# Substitutions in a nanobody against a Streptomyces acyl carrier protein

The target is an acyl carrier protein from Streptomyces: MTDQAVEEFGTESLVGILQELFGFPADVLAPTTTLDELGLDSLALLEMGAFLQERTGVEVGSRLGEISRSAPLDQVARTVAAALAR

The starting nanobody, numbered sequentially along its chain, is: DVQLVESGGGLVQPGGSLRLSCAASGFISDFDIMGWFRQAPGKEREFIGAILWSGGSAYYADSEQGRFTISRDNSKNTLYLQMNSLRPEDTAVYYCAKKDISRPRRGYGYDFYYWGQGTLVTVSS

In silico complex, binder last:
């Protein structure tokens, strides 16, 4: 069952994490919203990686550290999904 | 409930090195984040860098210039800050802090719940 949860990770999953960790209102979390527009820095990305590793057991922080801060959320979600599928 | 105690501060000449330690009493989860901050006289507290307690690479503030290295020793429950090529501008009180990733948030970004008392580093001729 964990494999199915990993395969279903998408932008909606990422939005839920951003709301849980950082408290963003939903109306600023569009698929085209960028990490820069949210003000998310390297520490925030470390926090996201730690959160995902706690829930999934998969180390995703290194992949998150490679993402451009101009990346939109749908691209970030695809990167996380690819890391979880490994 | 964790307590953090920094040590290793002192007077050092420009160009010198120091290693700071932060001994933690109590449990640190593999998913906790431990970090170093500093506050120079008359300035706001400044983030230096942090590490996920389970290990891996440390993450540093964008302004960091490669002179500092963060590491940890789980068997001693201790976080380290190695500082090289020290300059007078590095004179500050250095703080260790822990963020419990599972605690309810109280704010955005640098909301660390646990702080040490600080250790003074003075870089002077």
């Amino acid at each position: 069952m964990t494999d199915q949860a990993v395969e279903e990770f998408g932008t909606e999953s990422l939005v839920g994490i951003l709301q849980e960790l950082f408290g963003f209102p939903a109306d600023v979390l569009a698929p085209t919203t960028t990490l820069d527009e949210l003000g998310l820095d390297s520490l925030a990305l470390l926090e996201m990686g730690a959160f995902l590793q706690e829930r999934t057991g998969v180390e995703v922080g290194s992949r998150l550290g490679e993402i451009s801060r101009s990346a939109p959320l749908d691209q970030v979600a695809r990167t996380v999904a690819a890391a979880l599928a490994r | 409930d964790v307590q953090l105690v920094e040590s290793g501060g002192g007077l050092v000449q420009p160009g010198g090195s120091l290693r700071l330690s932060c001994a933690a009493s109590g449990f640190i989860s593999d998913f906790d984040i431990m970090g170093w901050f500093r506050q120079a006289p008359g300035k706001e507290r400044e983030f230096i860098g942090a590490i996920l307690w389970s290990g891996g690479s440390a993450y540093y503030a964008d302004s960091e210039q490669g002179r500092f290295t963060i590491s940890r020793d789980n068997s001693k429950n201790t976080l380290y800050l190695q500082m090289n090529s020290l300059r007078p501008e590095d004179t500050a009180v250095y703080y260790c802090a822990k963020k419990d990733i599972s605690r309810p948030r109280r704010g955005y970004g640098y909301d660390f719940y646990y702080w040490g008392q600080g250790t003074l580093v003075t870089v002077s001729s």

All structures and binding outcomes here are computed predictions, not experimental measurements.

## Round 1: Ile33Leu + Ser54Gln + Ile101Tyr

The binder's Ile33 (CDR1) rests against target Leu46 and Glu47, its Ser54 (CDR2) grazes target Gln53, and its Ile101 (CDR3) meets target Glu47 and Ala50. Under Ile33Leu + Ser54Gln + Ile101Tyr, the interface is predicted to become weaker. No reliable bound arrangement emerges. The reshaped side chains may fit the target helix poorly, but their effects cannot be separated.

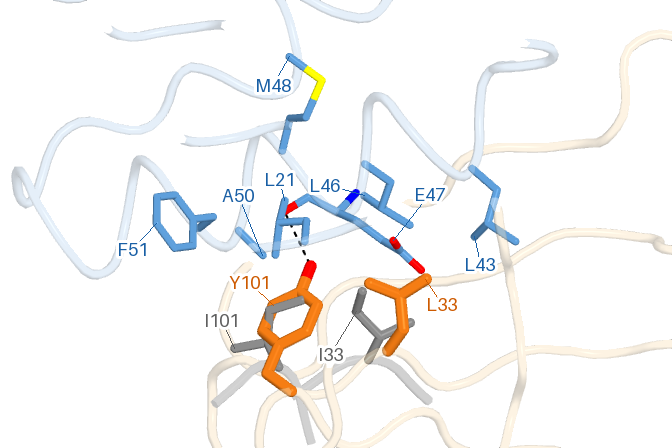
Ile101Tyr and Ile33Leu, with old side chains in gray, new ones in orange, and target residues including Leu46, Glu47 and Ala50 in blue. Throughout, dashed lines are the polar contacts of just the one model drawn; the text goes by what most predictions agree on, which may be fewer bonds.

## Round 2: Gly55Asn

The binder is altered by Gly55Asn, at a CDR2 position with no lasting target contact. Its predicted grip is thereby loosened. The variant cannot be placed with confidence, and the contacts offer no explanation.

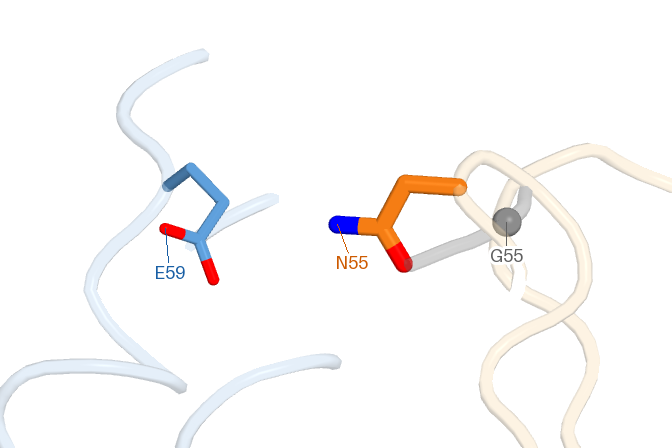
Gly55Asn with target Glu59.

## Round 3: Ile33Trp

Ile33Trp puts an indole where the binder's isoleucine meets target Leu46 and Glu47. Checked in silico, it looks like a downgrade. The binding geometry becomes uncertain. A space suited to compact, branched isoleucine would account for this and would also fit round 1.

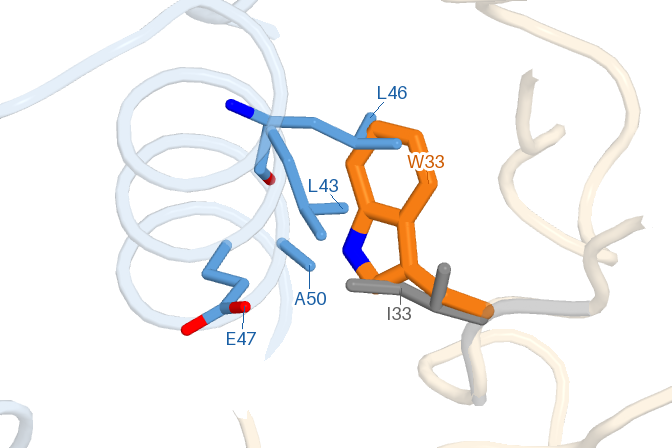
Ile33Trp overlaid on the parent's pose, with target Leu43, Leu46, Glu47 and Ala50.

## Round 4: Ala50Ile

The binder's own Ala50, in CDR2, just brushes target Leu43 and Leu46. Carrying Ala50Ile, the nanobody is expected to bind more weakly than the parent sequence. No convincing complex results. More hydrocarbon beside leucines is chemically reasonable, so I suspect a lack of room.

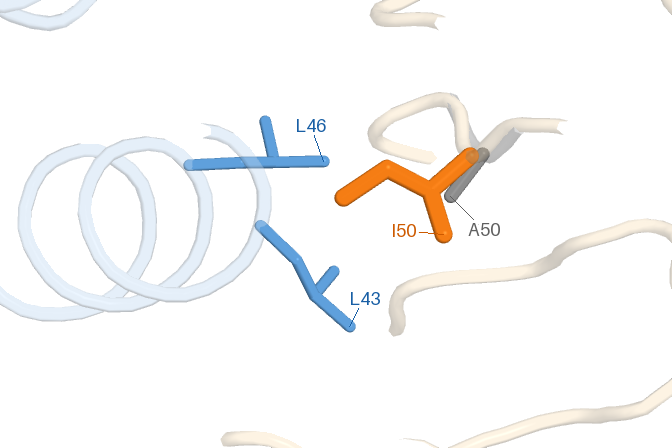
Binder Ala50Ile overlaid on the parent's pose, with target Leu43 and Leu46.

## Round 5: Tyr108Met

Tyr108 in CDR3 lies against target Phe22 and Phe24. Per the model, binding after Tyr108Met moves neither up nor down appreciably, and the parent sequence stays. Methionine keeps only the Phe24 contact, suggesting that an aromatic ring reaching Phe22 adds little.

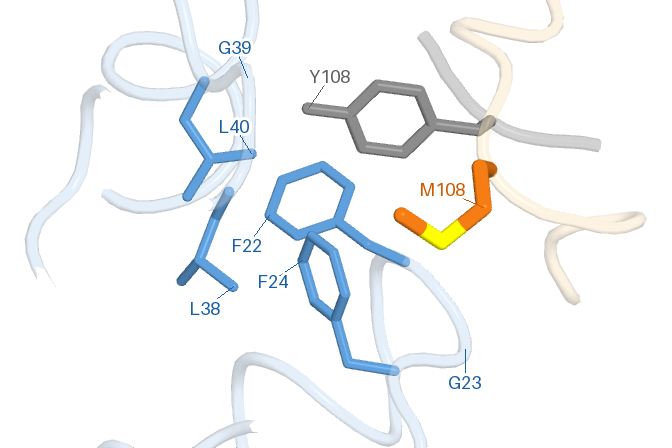
Tyr108Met with target Phe22, Phe24 and nearby residues.

## Round 6: Phe31Thr + Arg105Pro

Phe31 in CDR1 leans on target Gln53 and Glu54. Arg105 in CDR3 touches target Leu21 and Phe22 and hydrogen-bonds to the Leu21 backbone. Judged against the parent sequence, Phe31Thr + Arg105Pro confers essentially no change in predicted binding and is not kept.

Thr31 touches and hydrogen-bonds to target Glu54, Pro105 only skims target Leu21, and binder Lys99 gains a salt bridge to target Glu47. Gains and losses may cancel, or each may be small.

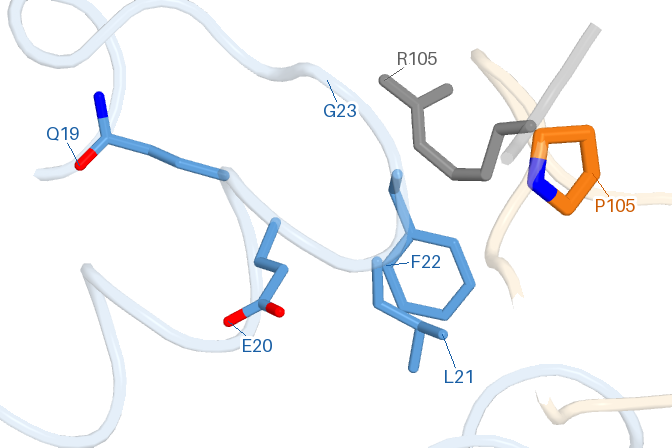
Arg105Pro with target Glu20, Leu21 and Phe22.

## Round 7: Leu52Tyr + Gly109Arg

Leu52 in CDR2 covers target Ala50, while Gly109 in CDR3 has no regular partner. Under Leu52Tyr + Gly109Arg, the modelled interface becomes weaker. There is no dependable structure to inspect. Tyrosine could be too large against the helix, or replacing glycine could distort CDR3.

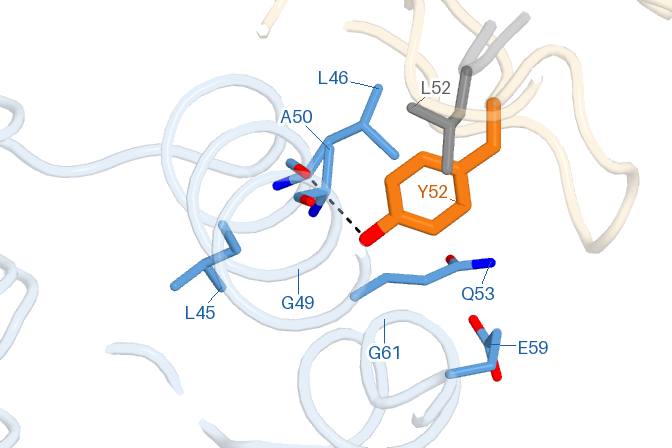
Leu52Tyr with target Leu46, Gly49, Ala50 and Gln53.

## Round 8: Phe31Thr + Arg105Lys

The binder is altered by Phe31Thr + Arg105Lys, replacing the ring against target Gln53 and Glu54 and the arginine against target Leu21 and Phe22. Its computed grip stays about as it was, so the parent sequence is retained.

Thr31 reaches the same partners as phenylalanine. Lys105 preserves the Leu21 packing and backbone hydrogen bond but leaves Phe22. With round 6, this suggests that neither original side chain is essential.

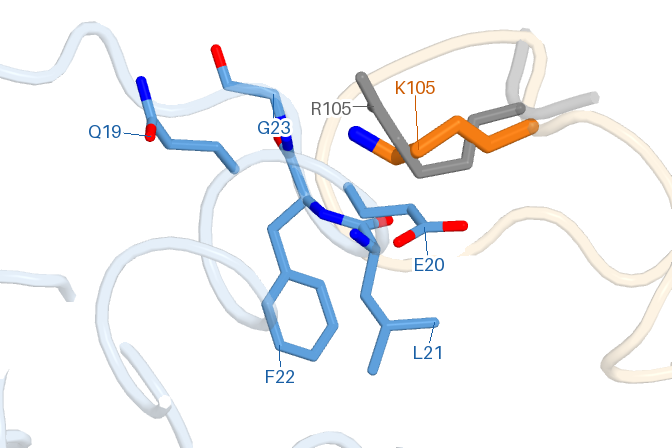
Arg105Lys with target Glu20, Leu21 and Phe22.

## Round 9: Phe31Lys + Ile101Lys + Gly109His

Binder Phe31 contacts target Gln53 and Glu54, binder Ile101 contacts target Glu47 and Ala50, and Gly109 in CDR3 has no settled contact. Checked in silico, Phe31Lys + Ile101Lys + Gly109His looks like a downgrade.

The variant finds no well-defined placement. Lysines might complement the glutamates, but burying a charge where isoleucine sat could cost more than it returns. The other substitutions could also be responsible.

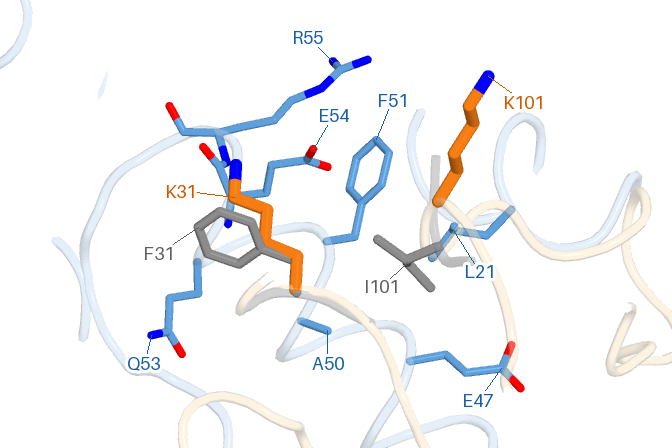
Phe31Lys and Ile101Lys overlaid on the parent's pose, with target Glu47, Ala50, Gln53 and Glu54.

## Round 10: Tyr59Thr

Tyr59 in CDR2 sits on target Leu46 and hydrogen-bonds to the backbone of target Gly61. Carrying Tyr59Thr, the nanobody is predicted to bind more strongly, and it becomes the parent sequence.

Thr59 gives up that hydrogen bond and nestles against target Ser42 and Leu46, while binder Tyr108 leaves target Phe24. A short side chain bearing a methyl and a hydroxyl plausibly suits this partly polar patch better.

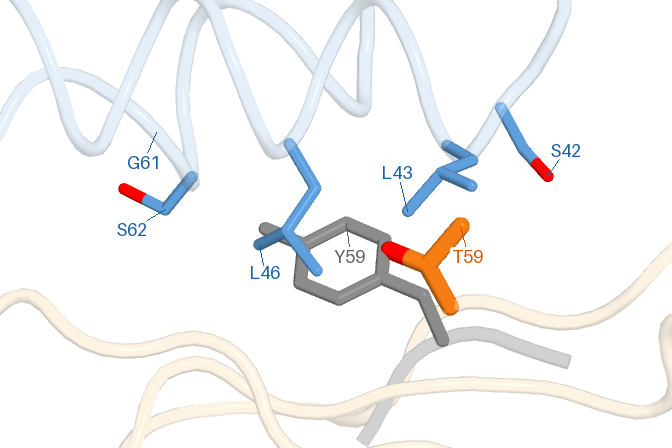
Tyr59Thr with target Ser42, Leu46 and Gly61.

## Round 11: Phe31Thr + Ser57Leu

Binder Phe31 still lies on target Gln53 and Glu54, and Ser57 in CDR2 makes no persistent contact. Per the model, binding after Phe31Thr + Ser57Leu moves upward, and both are carried forward.

Thr31 keeps those partners and adds a hydrogen bond to Glu54. Leu57 now spans target Leu46, Gly61 and Ser62. Since Phe31Thr appeared in two neutral pairs, the surface newly buried by leucine is the likelier cause, though it is not tested alone.

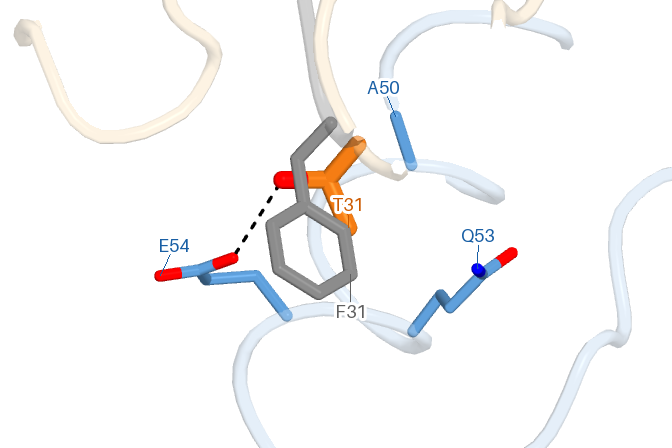
Phe31Thr with target Ala50, Gln53 and Glu54.

## Round 12: Gly55Asn + Ser102Arg + Arg105Pro

Gly55 in CDR2 and Ser102 in CDR3 lack stable contacts, and binder Arg105 now touches only target Phe22. Judged against the parent sequence, Gly55Asn + Ser102Arg + Arg105Pro confers improved predicted binding, and the set is adopted.

Arg102 lies against target Glu54, Asn55 grazes target Glu59, and Pro105 skims target Glu20 and Leu21. Binder Ser54 gains a hydrogen bond to target Gln53. A positive charge near Glu54 may help, although no salt bridge appears there. Gly55Asn was unfavorable alone in round 2, so its effect either depends on context or is outweighed here.

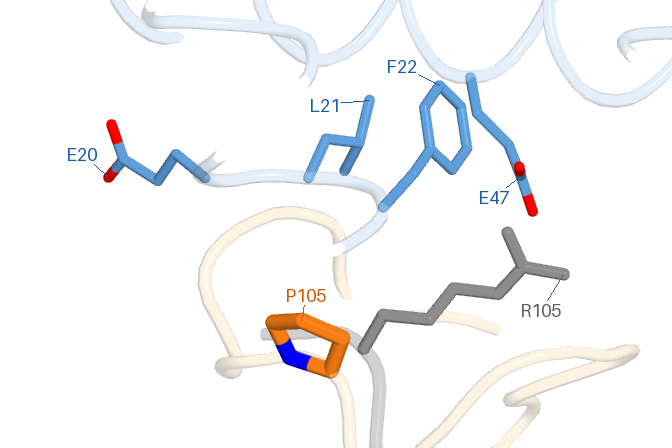
Arg105Pro with target Glu20, Leu21, Phe22 and Glu47.

## Round 13: Thr31Phe + Asn55Gly + Leu57Ser

These substitutions restore starting residues where binder Thr31 engages target Gln53 and Glu54, Asn55 brushes target Glu59, and Leu57 covers target Leu46, Gly61 and Ser62. Under Thr31Phe + Asn55Gly + Leu57Ser, the interface is predicted to become much weaker.

Phe31 keeps the packing without the hydrogen bond, while Gly55 and Ser57 disengage. Binder Ile101 loses target Glu54, and binder Tyr108 picks up target Phe22. This supports a role for Leu57 without isolating it.

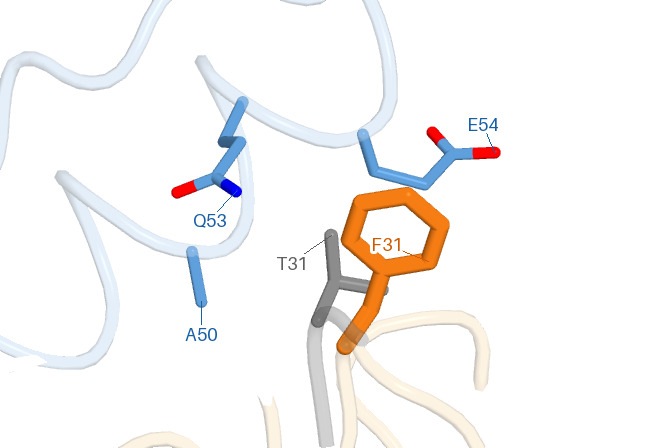
Thr31Phe with target Ala50, Gln53 and Glu54.

## Round 14: Ile51Tyr

The binder is altered by Ile51Tyr, at a CDR2 position that scarcely reaches target Leu46. Its modelled grip is thereby greatly loosened.

Tyr51 is just as marginal a contact, but CDR1 suffers: Thr31 loses target Gln53 and its hydrogen bond to target Glu54, and Ile33 loses a contact it had acquired with target Ala50. I infer that Ile51 supports the loops from within and that a bulky ring displaces them.

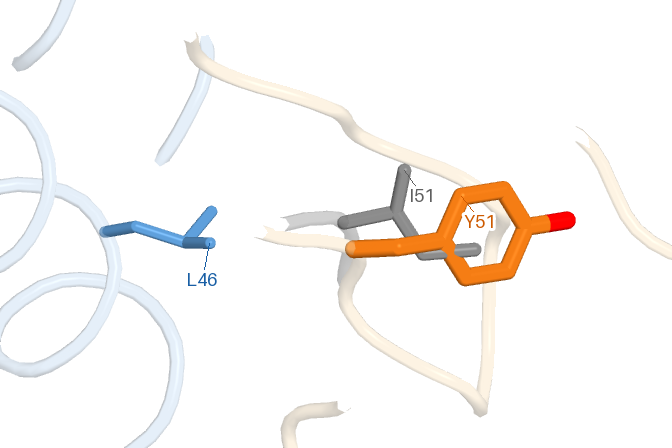
Ile51Tyr with target Leu46.

## Round 15: Ala50Arg + Ser54Pro + Leu57Val

In CDR2, Ala50 lightly touches target Leu43 and Leu46, Ser54 hydrogen-bonds to target Gln53, and Leu57 covers target Leu46, Gly61 and Ser62. Checked in silico, Ala50Arg + Ser54Pro + Leu57Val looks like a severe downgrade.

No trustworthy complex emerges, and each change is suspect. Arginine adds bulk and charge where isoleucine already fared poorly, proline removes a hydroxyl and constrains the backbone, and valine has less reach than leucine.

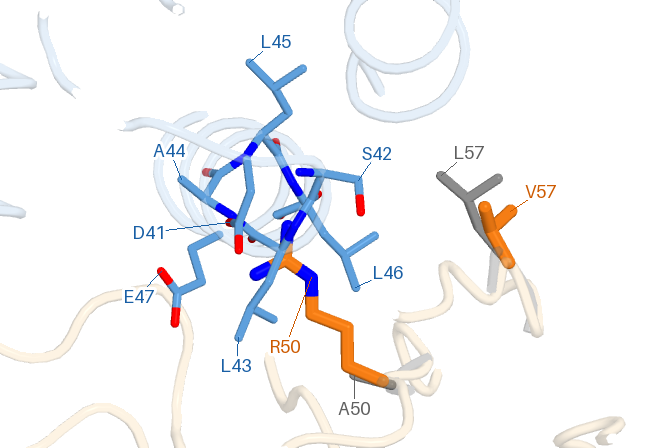
Leu57Val and Ala50Arg overlaid on the parent's pose, with target Ser42, Leu43 and Leu46.

## Round 16: Thr59Gln + Asp111Asn

Binder Thr59 rests on target Ser42 and Leu46 and by now also hydrogen-bonds to Ser42. Asp111 in CDR3 has no consistent target partner. Carrying Thr59Gln + Asp111Asn, the nanobody is expected to bind more weakly than the parent sequence.

Gln59 keeps the packing but loses the hydrogen bond, and Asn111 remains unengaged. Like tyrosine, glutamine may be too long for this spot, although an indirect effect of neutralizing Asp111 remains possible.

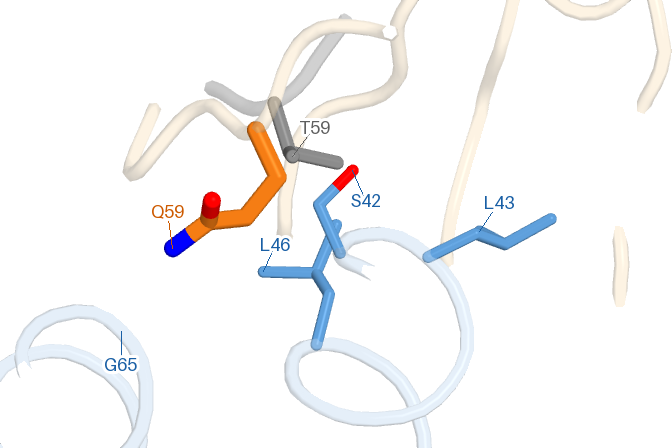
Thr59Gln with target Ser42, Leu43 and Leu46.

## Phe31Thr + Gly55Asn + Ser57Leu + Tyr59Thr + Ser102Arg + Arg105Pro

The best design, reached in round 12, is: DVQLVESGGGLVQPGGSLRLSCAASGFISDTDIMGWFRQAPGKEREFIGAILWSNGLATYADSEQGRFTISRDNSKNTLYLQMNSLRPEDTAVYYCAKKDIRRPPRGYGYDFYYWGQGTLVTVSS

It is predicted to bind far better than the starting nanobody, with moderate confidence in the modelled interface.

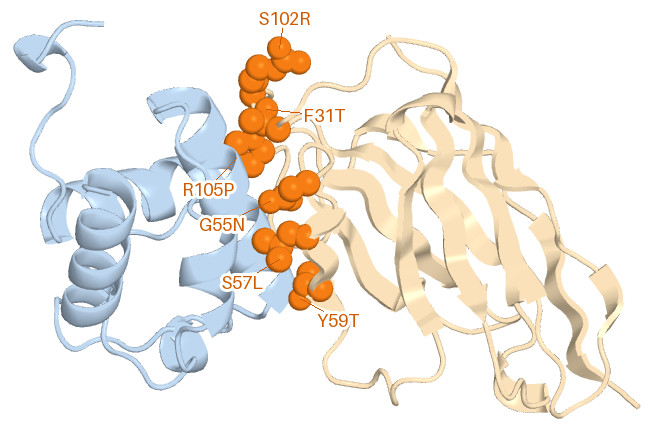
The whole final complex, with the target in pale blue, the binder in pale orange, and side chains that differ from the start as orange spheres.

## What this target wants from a binder

The predictions favor close hydrophobic coverage of the target's helical face at Leu43, Leu46 and Ala50. The binder's aromatic Phe47, Tyr110 and Phe112 meet Leu43, while its aliphatic Ile33, Leu52, Leu57 and Ile101 cover the rest.

Around that core, they favor short hydroxyl side chains, with binder Thr59, Ser54 and Thr31 hydrogen-bonding to target Ser42, Gln53 and Glu54, respectively. The backbone of binder Tyr60 also bonds to Ser42, and binder Arg102 lies against Glu54. Salt bridges join binder Lys99 to target Glu47 and binder Asp62 to target Arg69, though neither is probed by substitution. Binder positions 105 and 108 appear tolerant.

The predictions argue against extra bulk at binder positions 33, 50 and 51. Less certainly, because the substitutions came in groups, they also disfavor lengthening Thr59 to glutamine, shortening Leu57, or replacing Leu52, Ile101 or Gly109 with larger or charged residues.